# Editing an antibody Fv against a Shouchella killer protein

The target was the prophage maintenance system killer protein of Shouchella, or possibly one domain of it. Its site was largely helical, mixing charged and aromatic side chains.

Target sequence: MKYPSVQEVIRINHYVIMKYSPDEQIGVKEMNLLESALHRPKQSVLGKDAYPTIYEKAAALFQSLVQNHCFYNANKRTALWSVEYFLVMNGYELTNDQVELERFTVAIATDYLKVADISKWLRKHSSLQEHKG

Starting Fv: VH: QVQLVQSGAEVKKPGSSVKVSCKASGGTFSSSAIHWVRQAPGQGLEWMGIIYPSDGGTYYNQRFKGRVTITADESTSTAYMELSSLRSEDTAVYYCARGKEGDYLVPRGGVWGQGTLVTVSS VL: DIVMTQTPLSLSVTPGQPASISCRSSQSLLRFSGPTNLHWYLQKPGQSPQLLIYEVSKRASGVPDRFSGSGSGTDFTLKISRVEAEDVGVYYCMQFLNFRSTFGQGTKLEIK

Co-folded model of the target and the binder:
């Protein structure tokens, strides 16, 4: 299982602000919350993964990056790019339905969706990559 | 105005290594990433890797199987590409390229160095 | 590993006539929070590559408006509405996704 690094997520945040909202403040607001969000998919309880499937791991990451407000700005866009990157690193594709992606990302924040809800959605909207490179 | 100036041509033997430099002038060195791209004689462009000078993060084309190492020295505004265990098929022109100011994550490659010919022959 | 496939690989055009070059990716280049990072370069004989079109359709500074780019997802096109002698060279598409790039094979444009 491959995981995004803290530095990779910070680069994503920098990029999306410079492209879409360049007047907004760039950077990490709460470093401890960012580190916690990136660690959460790796958590174990009594030697067993707290999030055993790729979809539960991705859901934990997605929820934390959207809801924890780790960055001054662009938390939702950063979360979505980071989750997409996580899935691709591990041989999965996320849907490219831009309208549905945006709708669901907003719903995580506004409806306080839980990992179980997000995991079900990810399972429905993700597929295993069928092509090499 | 941003410019990239590369080190001069080199002739190398198989099994040795080469280190090509790419000095940036103008603009802020750490404000964008630097790509390395090569072109064998009569062939197309081949992406080798990228460095983010702000934190030293690197990503490589897996085709090179760890033979490539990209570094940057912010104090001299210079990036380096080192290719080890050279083979005759590594004979190519090696380019560095970067985006303009503000191209952080996804550099467009709008500014290119003049190229460095590396010849590998026995 | 995203493969970029260009067609044709060679193109011979009478001056003043249009030209069209296709680039196809092995995977969709669409992403939620970003532009499609599909770029076009021209390498004139004996020169370094130069950026023509970035983010599918945006012309780089100083590029004439006879150059245009279009496409989405996996299929992209560079068009030259009226080819001129200075357009001779090799055209490359390039993608940047997930911190990595690949180039197409190149399309050599020649004047007939």
């Amino acid at each position: 299982m491959k995981y995004p690094s803290v530095q990779e997520v910070i680069r994503i945040n920098h990029y999306v602000i410079m492209k879409y909202s360049p007047d907004e403040q760039i950077g990490v607001k709460e470093m401890n919350l960012l580190e916690s969000a990136l660690h959460r998919p790796k958590q174990s309880v009594l030697g067993k993964d707290a999030y055993p499937t790729i979809y539960e791991k991705a859901a934990a990451l997605f929820q934390s990056l959207v809801q924890n407000h780790c960055f001054y700005n662009a938390n939702k866009r950063t979360a979505l790019w980071s989750v997409e990157y996580f899935l691709v690193m591990n041989g999965y594709e996320l849907t490219n339905d831009q309208v549905e992606l945006e709708r669901f990302t907003v719903a995580i924040a506004t409806d306080y969706l839980k990992v179980a809800d997000i995991s079900k959605w990810l399972r429905k909207h993700s597929s295993l990559q069928e092509h090499k490179g | 105005q941003v410019q990239l100036v590369q080190s001069g041509a080199e002739v190398k033997k198989p099994g040795s290594s080469v280190k090509v430099s790419c000095k940036a002038s103008g603009g802020t060195f750490s404000s964008s990433a630097i790509h390395w791209v090569r072109q064998a004689p009569g062939q197309g462009l081949e992406w080798m890797g990228i460095i983010y000078p702000s934190d030293g993060g690197t990503y490589y084309n897996q085709r090179f199987k760890g033979r490539v190492t990209i570094t940057a020295d912010e104090s001299t505004s210079t990036a380096y590409m080192e290719l080890s265990s050279l083979r005759s098929e590594d004979t190519a022109v090696y380019y560095c390229a970067r985006g303009k100011e503000g191209d952080y994550l996804v550099p467009r490659g709008g500014v290119w160095g003049q190229g460095t010919l590396v010849t590998v022959s026995s | 590993d995203i493969v970029m496939t260009q067609t044709p690989l060679s193109l011979s055009v009478t001056p003043g006539q249009p030209a069209s070059i296709s680039c196809r990716s092995s995977q969709s280049l669409l992403r939620f929070s970003g532009p499609t990072n599909l770029h076009w370069y021209l390498q004139k004989p004996g020169q370094s590559p130069q950026l023509l079109i970035y983010e599918v359709s945006k012309r780089a500074s100083g590029v004439p408006d006879r150059f245009s780019g279009s496409g989405s997802g996996t299929d992209f096109t560079l068009k030259i509405s009226r080819v001129e002698a200075e357009d001779v060279g090799v055209y490359y598409c390039m993608q940047f996704l997930n911190f990595r790039s690949t180039f197409g094979q190149g399309t050599k444009l020649e004047i007939k």

All structures and changes in binding were computed, and none was measured experimentally. Binder residues are marked HC (heavy chain) or LC (light chain) and numbered sequentially along each chain; unmarked residues belong to the target.

## 1. HC Gly57 to Leu

Changing HC Gly57 to Leu, in CDR-H2, disfavored predicted binding. The glycine had only grazed Arg11, and the variant could not be placed reliably, perhaps because leucine lacked room.

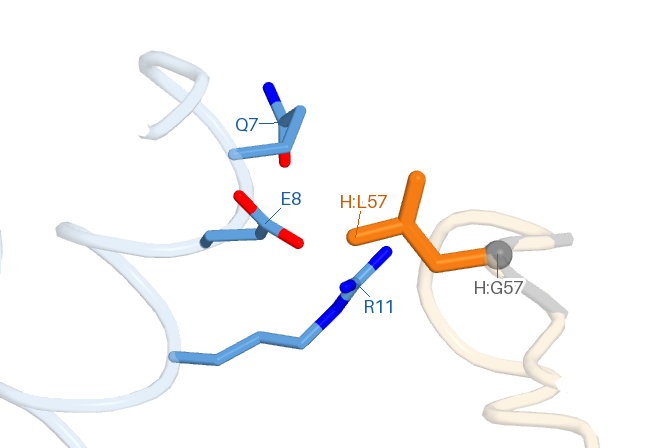
HC Gly57 (gray) to Leu (orange), overlaid on the earlier pose, with target Gln7, Glu8 and Arg11 (blue). These views use one predicted model apiece and draw its polar contacts as dashes; only those that persist from model to model count as bonds in the text.

## 2. HC Tyr104 to Arg and LC Phe32 to Arg

For HC Tyr104 to Arg with LC Phe32 to Arg, binding was expected to fall. The CDR-H3 tyrosine had rested on His14, and the CDR-L1 phenylalanine on Leu80 and Leu101. No dependable pose emerged. A charge among leucines was plausibly costly, but neither edit was isolated.

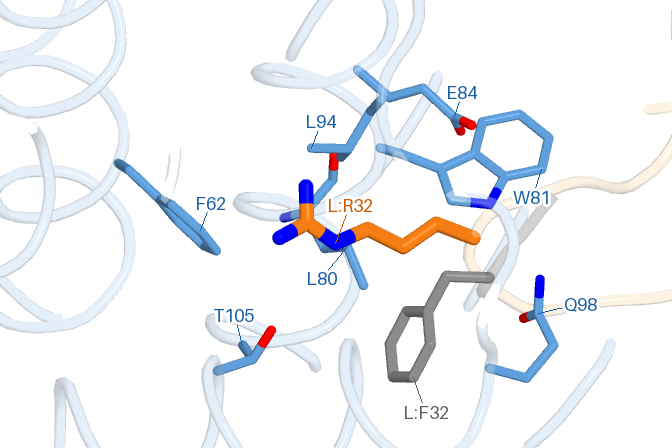
LC Phe32 to Arg, overlaid on the earlier pose, with Leu80, Trp81 and Glu84.

## 3. HC Tyr104 to Leu

Against the starting design, HC Tyr104 to Leu kept predicted affinity at baseline and was not retained. Leucine lay against His14 as tyrosine had, suggesting that the ring was dispensable.

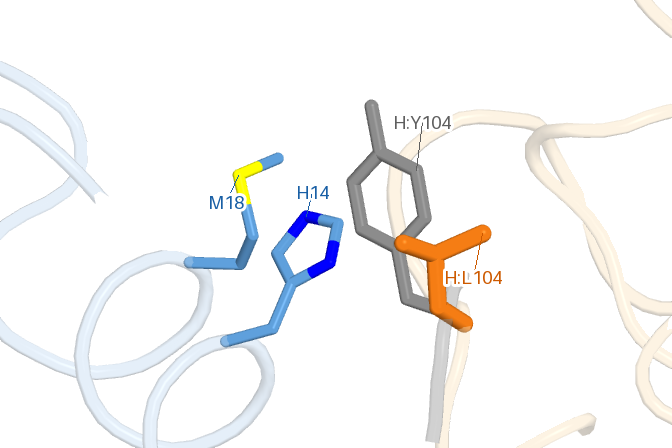
HC Tyr104 to Leu, with His14 and Met18.

## 4. LC Ser33 to Met

For LC Ser33 to Met, in CDR-L1, modelled binding was steady, so serine stayed. Methionine traded packing on Trp81 for Arg77 and added a backbone hydrogen bond to Gln98, apparently an even exchange.

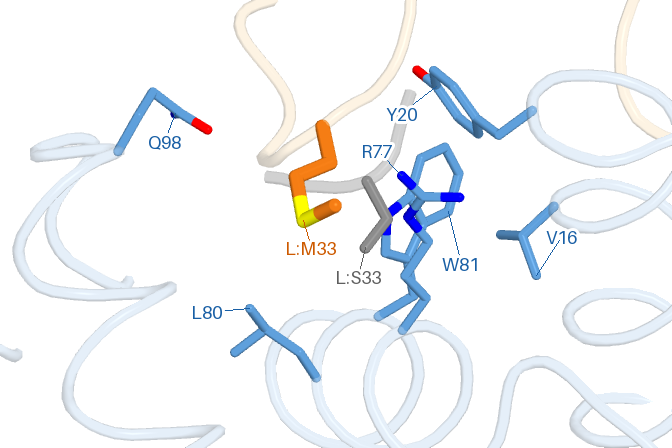
LC Ser33 to Met, with Tyr20, Arg77, Trp81 and Gln98.

## 5. HC Val106 to Ala

HC Val106 to Ala, within CDR-H3, had a neutral influence on predicted binding and was set aside. Alanine no longer reached Tyr15, and HC Tyr104 left His14, so both contacts seemed secondary.

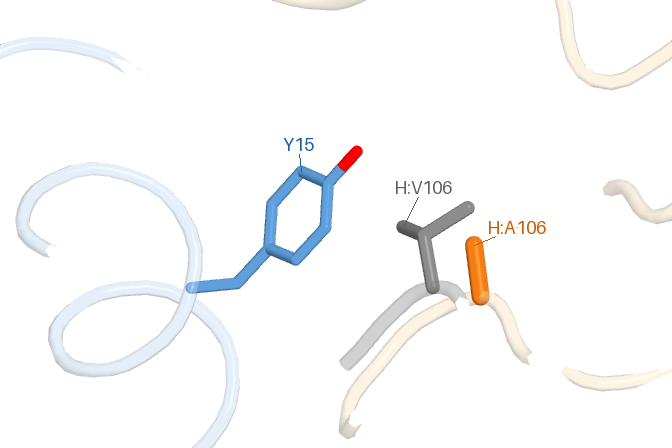
HC Val106 to Ala, with Tyr15.

## 6. LC Pro35 to Met

For LC Pro35 to Met, in CDR-L1, binding was expected to rise. Proline had merely brushed Tyr15 and Lys19, whereas methionine packed against Tyr15 and Trp81. Fitting a flexible, nonpolar chain against these rings probably outweighed the lost backbone hydrogen bond from LC Ser33 to Tyr20. The edit was carried forward.

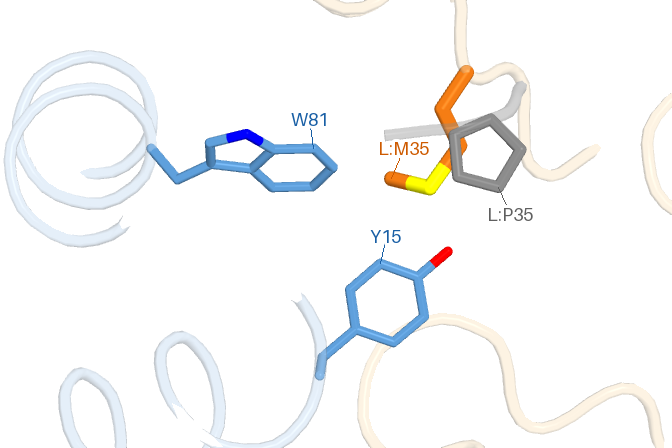
LC Pro35 to Met, the old binder overlaid on the new pose, with Tyr15 and Trp81.

## 7. LC Phe99 to His

Relative to the best design so far, LC Phe99 to His sharply lowered predicted affinity. This CDR-L3 ring had lain against Glu8 and Tyr85. The variant had no reliable pose, suggesting that the smaller, more polar histidine could not replace that packing.

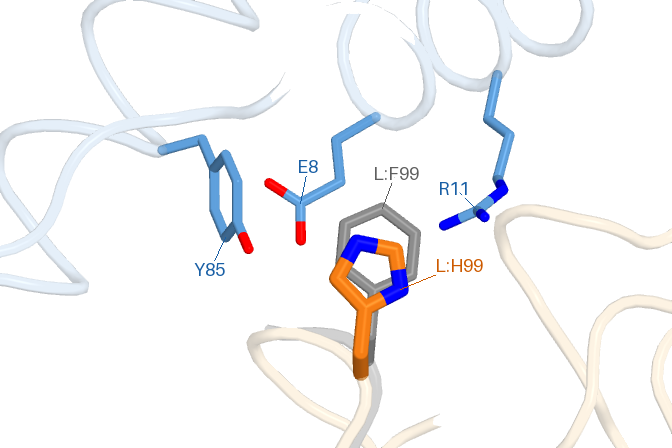
LC Phe99 to His, overlaid on the earlier pose, with Glu8, Arg11 and Tyr85.

## 8. LC Ser28 to Arg

For LC Ser28 to Arg, in CDR-L1, computed binding was about level, and the edit was dropped. Arginine formed a salt bridge with Glu93, which serine had scarcely reached. The cost of desolvating the charges may have cancelled their attraction.

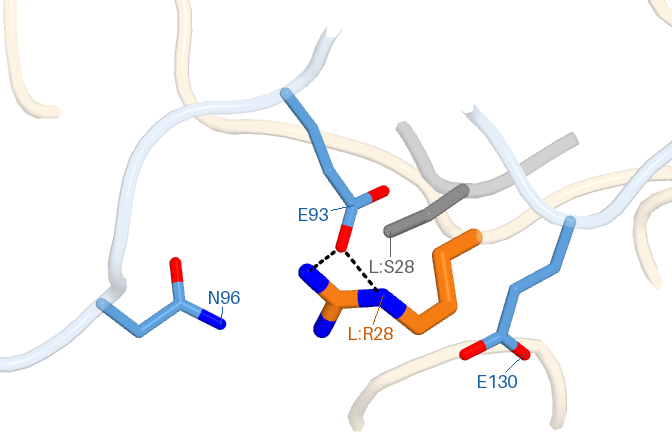
LC Ser28 to Arg, with Glu93, Asn96 and Glu130.

## 9. HC Tyr59 to Asp

HC Tyr59 to Asp, within CDR-H2, strongly disfavored predicted binding. Tyrosine had hydrogen-bonded to Glu8 and Arg11 and packed against Glu8. The variant's placement was uncertain, but aspartate was probably too short and repelled by the glutamate.

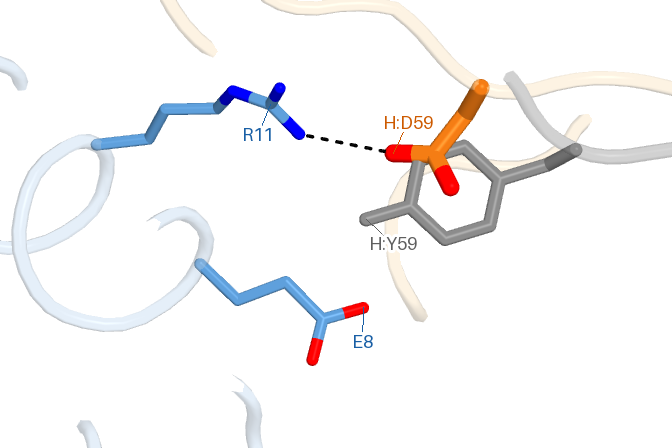
HC Tyr59 to Asp, with Glu8 and Arg11.

## 10. LC Leu30 to Phe and LC Phe32 to Pro

For LC Leu30 to Phe with LC Phe32 to Pro, binding was expected to decline. The new phenylalanine met Asn96 and Gln98, where leucine had only skimmed Asn96. Proline, however, gave up Leu80, Trp81 and a backbone hydrogen bond to Glu84. That loss was the likelier cause, though the edits were not separated.

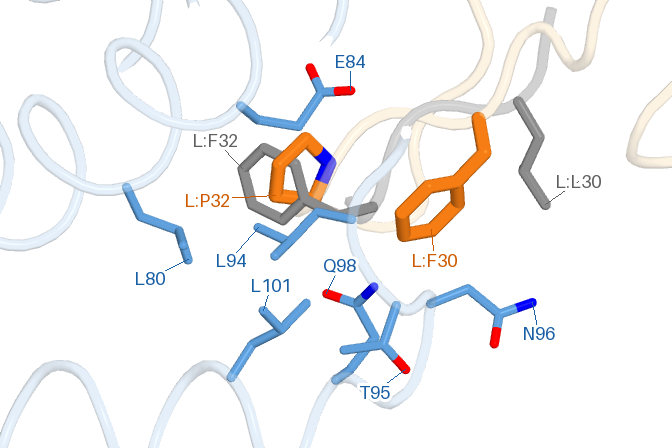
LC Leu30 to Phe and LC Phe32 to Pro, with Leu80, Glu84, Asn96 and Gln98.

## 11. LC Ser33 to Gly

Compared with the best design so far, LC Ser33 to Gly raised predicted affinity and was kept. Serine's packing on Trp81 gave way to a backbone hydrogen bond to Gln98. Nearby, LC Ser28 gained a hydrogen bond to Asn96 and LC Arg31 one to the Trp81 backbone, while LC Phe32 exchanged Glu84 for Arg77 and LC Ser26 released Lys132. Glycine's flexibility may have let the whole loop resettle.

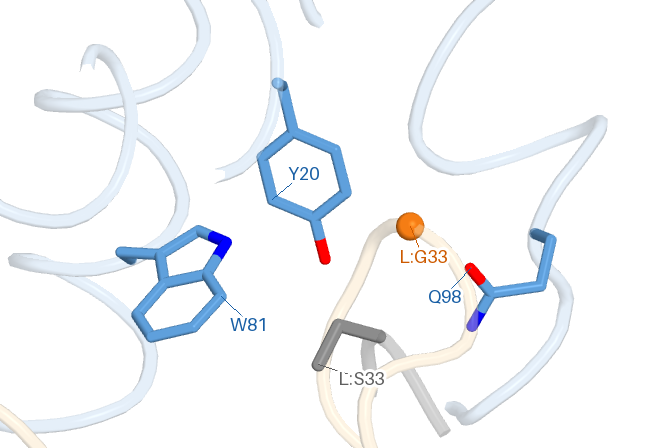
LC Ser33 to Gly, with Tyr20, Trp81 and Gln98.

## 12. LC Phe32 to His

For LC Phe32 to His, modelled binding was much lower. Phenylalanine had nestled among Arg77, Leu80, Trp81, Leu101 and Glu102. Histidine kept Leu101 but turned to Leu94 and hydrogen-bonded to Glu84, and the new bonds from LC Ser28 and LC Arg31 vanished. A polar contact seemed a poor substitute for hydrophobic packing.

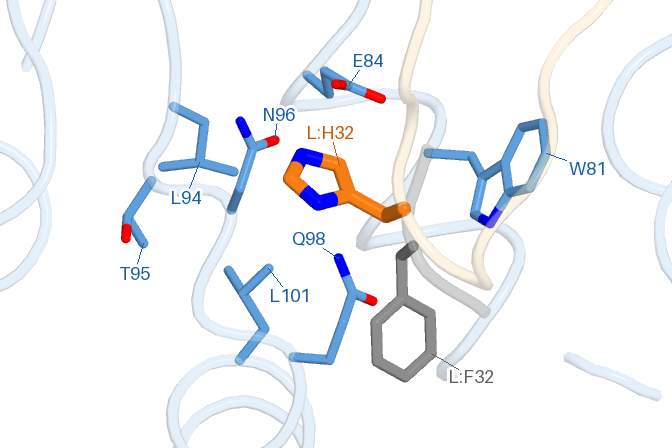
LC Phe32 to His, with Trp81, Glu84, Leu94 and Leu101.

## 13. LC Gly33 to Tyr

LC Gly33 to Tyr disfavored predicted binding. Tyrosine reached Tyr20 and Arg77 and preserved the Gln98 bond, but LC Phe32 lost Arg77, and both it and LC Arg31 lost hydrogen bonds to Trp81. As with methionine here, added bulk appeared only to trade contacts.

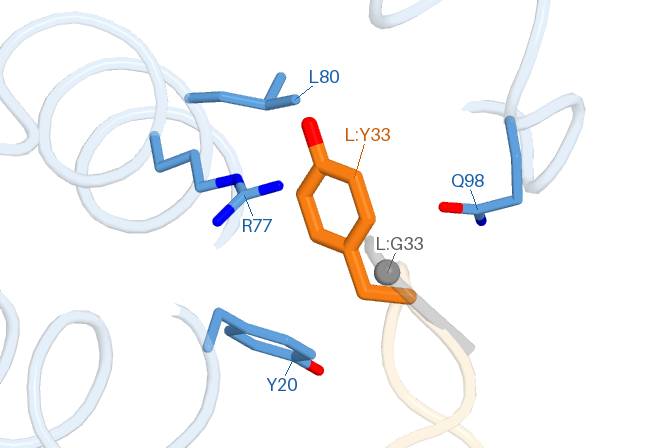
LC Gly33 to Tyr, with Tyr20, Arg77 and Gln98.

## 14. HC Gly99 to Asp and LC Phe32 to His

For HC Gly99 to Asp with LC Phe32 to His, binding was expected to fall steeply. Neither residue at the CDR-H3 position made lasting contact with the target. Histidine again bonded to Glu84 and left Arg77 and Glu102. Because it had been very damaging alone, the aspartate's share remained unknown.

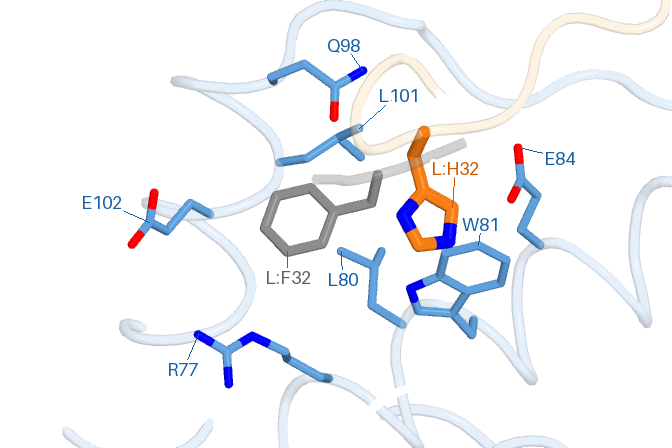
LC Phe32 to His, with Arg77, Leu80, Trp81 and Glu84.

## 15. HC Gly99 to Asp and LC Met35 to Pro

Against the best design so far, HC Gly99 to Asp with LC Met35 to Pro greatly lowered predicted affinity. Proline kept Lys19 but lost Tyr15 and Trp81, and the backbones of LC Gly33 and LC Gly34 released Gln98. This fitted methionine's earlier benefit, although the aspartate, still without steady contact, may have contributed indirectly.

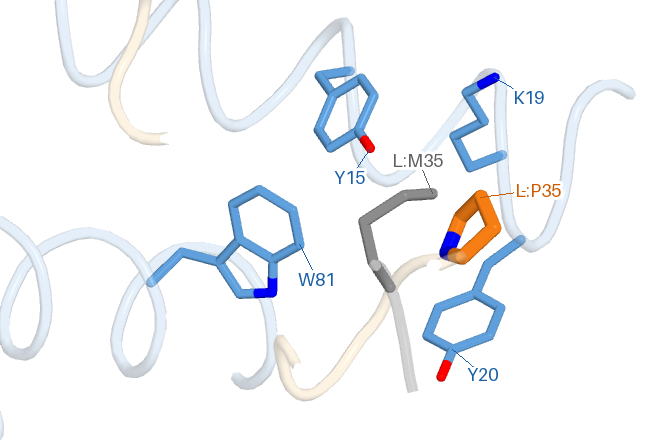
LC Met35 to Pro, with Tyr15, Lys19 and Trp81.

## 16. HC Asp55 to Lys

For HC Asp55 to Lys, computed binding was far lower. The CDR-H2 aspartate had formed a salt bridge with Arg11. No convincing pose survived the charge reversal, presumably because attraction became repulsion.

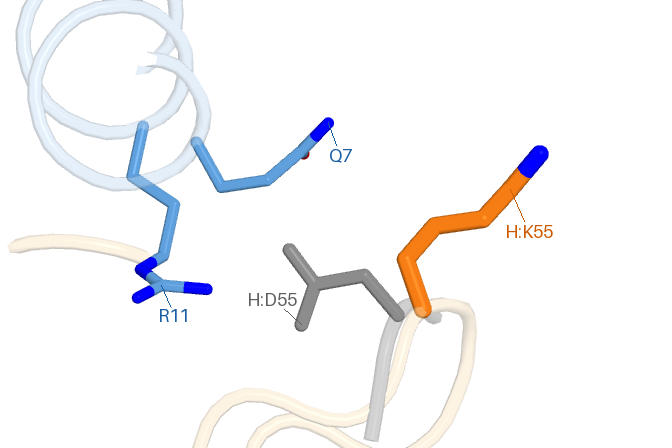
HC Asp55 to Lys, overlaid on the earlier pose, with Gln7 and Arg11.

## 17. HC Tyr104 to Leu and LC Arg31 to Gln

HC Tyr104 to Leu with LC Arg31 to Gln favored predicted binding, and both were kept. Leucine preserved the packing on Arg11 and His14. Glutamine surrendered arginine's Glu84 salt bridge and Trp81 contacts, only grazing the target. HC Leu105 gained Arg11 and Trp81, and HC Asp55 gained Gln7, while LC Phe32 lost Arg77 and Leu80, and LC Ser28 lost Asn96. These mixed changes did not clearly explain the improvement. Leucine alone had been neutral in the starting design, hinting at a role for glutamine or the combination.

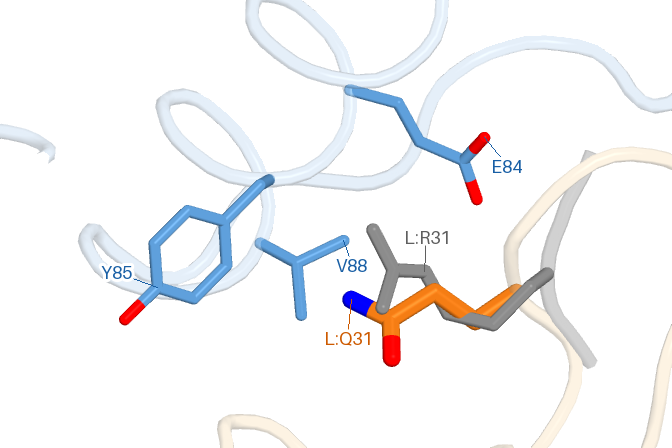
LC Arg31 to Gln, the old binder overlaid on the new pose, with Glu84, Tyr85 and Val88.

## What the predictions favored

Variant 17 was the best overall, carrying HC Leu104, LC Gln31, LC Gly33 and LC Met35. Its predicted binding was far better than the starting design's, with moderate confidence in the modelled interface.

Final Fv: VH: QVQLVQSGAEVKKPGSSVKVSCKASGGTFSSSAIHWVRQAPGQGLEWMGIIYPSDGGTYYNQRFKGRVTITADESTSTAYMELSSLRSEDTAVYYCARGKEGDLLVPRGGVWGQGTLVTVSS VL: DIVMTQTPLSLSVTPGQPASISCRSSQSLLQFGGMTNLHWYLQKPGQSPQLLIYEVSKRASGVPDRFSGSGSGTDFTLKISRVEAEDVGVYYCMQFLNFRSTFGQGTKLEIK

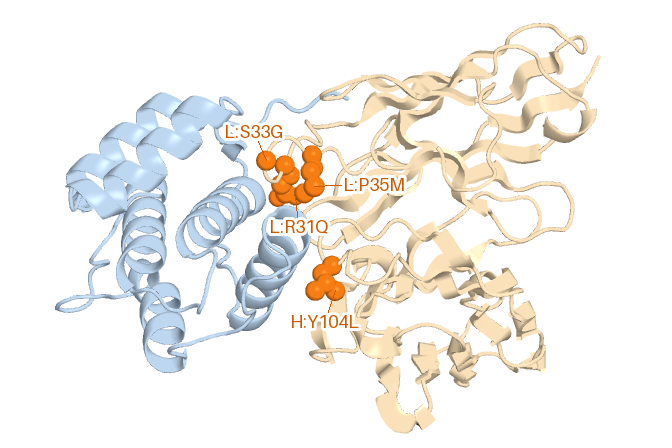
The final complex, with the target pale blue, the binder pale orange and side chains differing from the start as orange spheres.

The predictions favored polar partners for Glu8 and Arg11: an acid at HC 55 and a hydrogen-bonding tyrosine at HC 59. Around Tyr15, Trp81 and Tyr85 they favored hydrophobic side chains, namely phenylalanines at LC 32 and LC 99 and methionine at LC 35, with a flexible glycine at LC 33. HC Leu105 also packed there but was never varied. Leucine sufficed at HC 104, and LC 31 did not need its salt bridge.

They argued against reversing the charge facing Arg11, placing an acid beside Glu8, adding bulk at HC 57 or LC 33, and replacing either phenylalanine with a polar residue.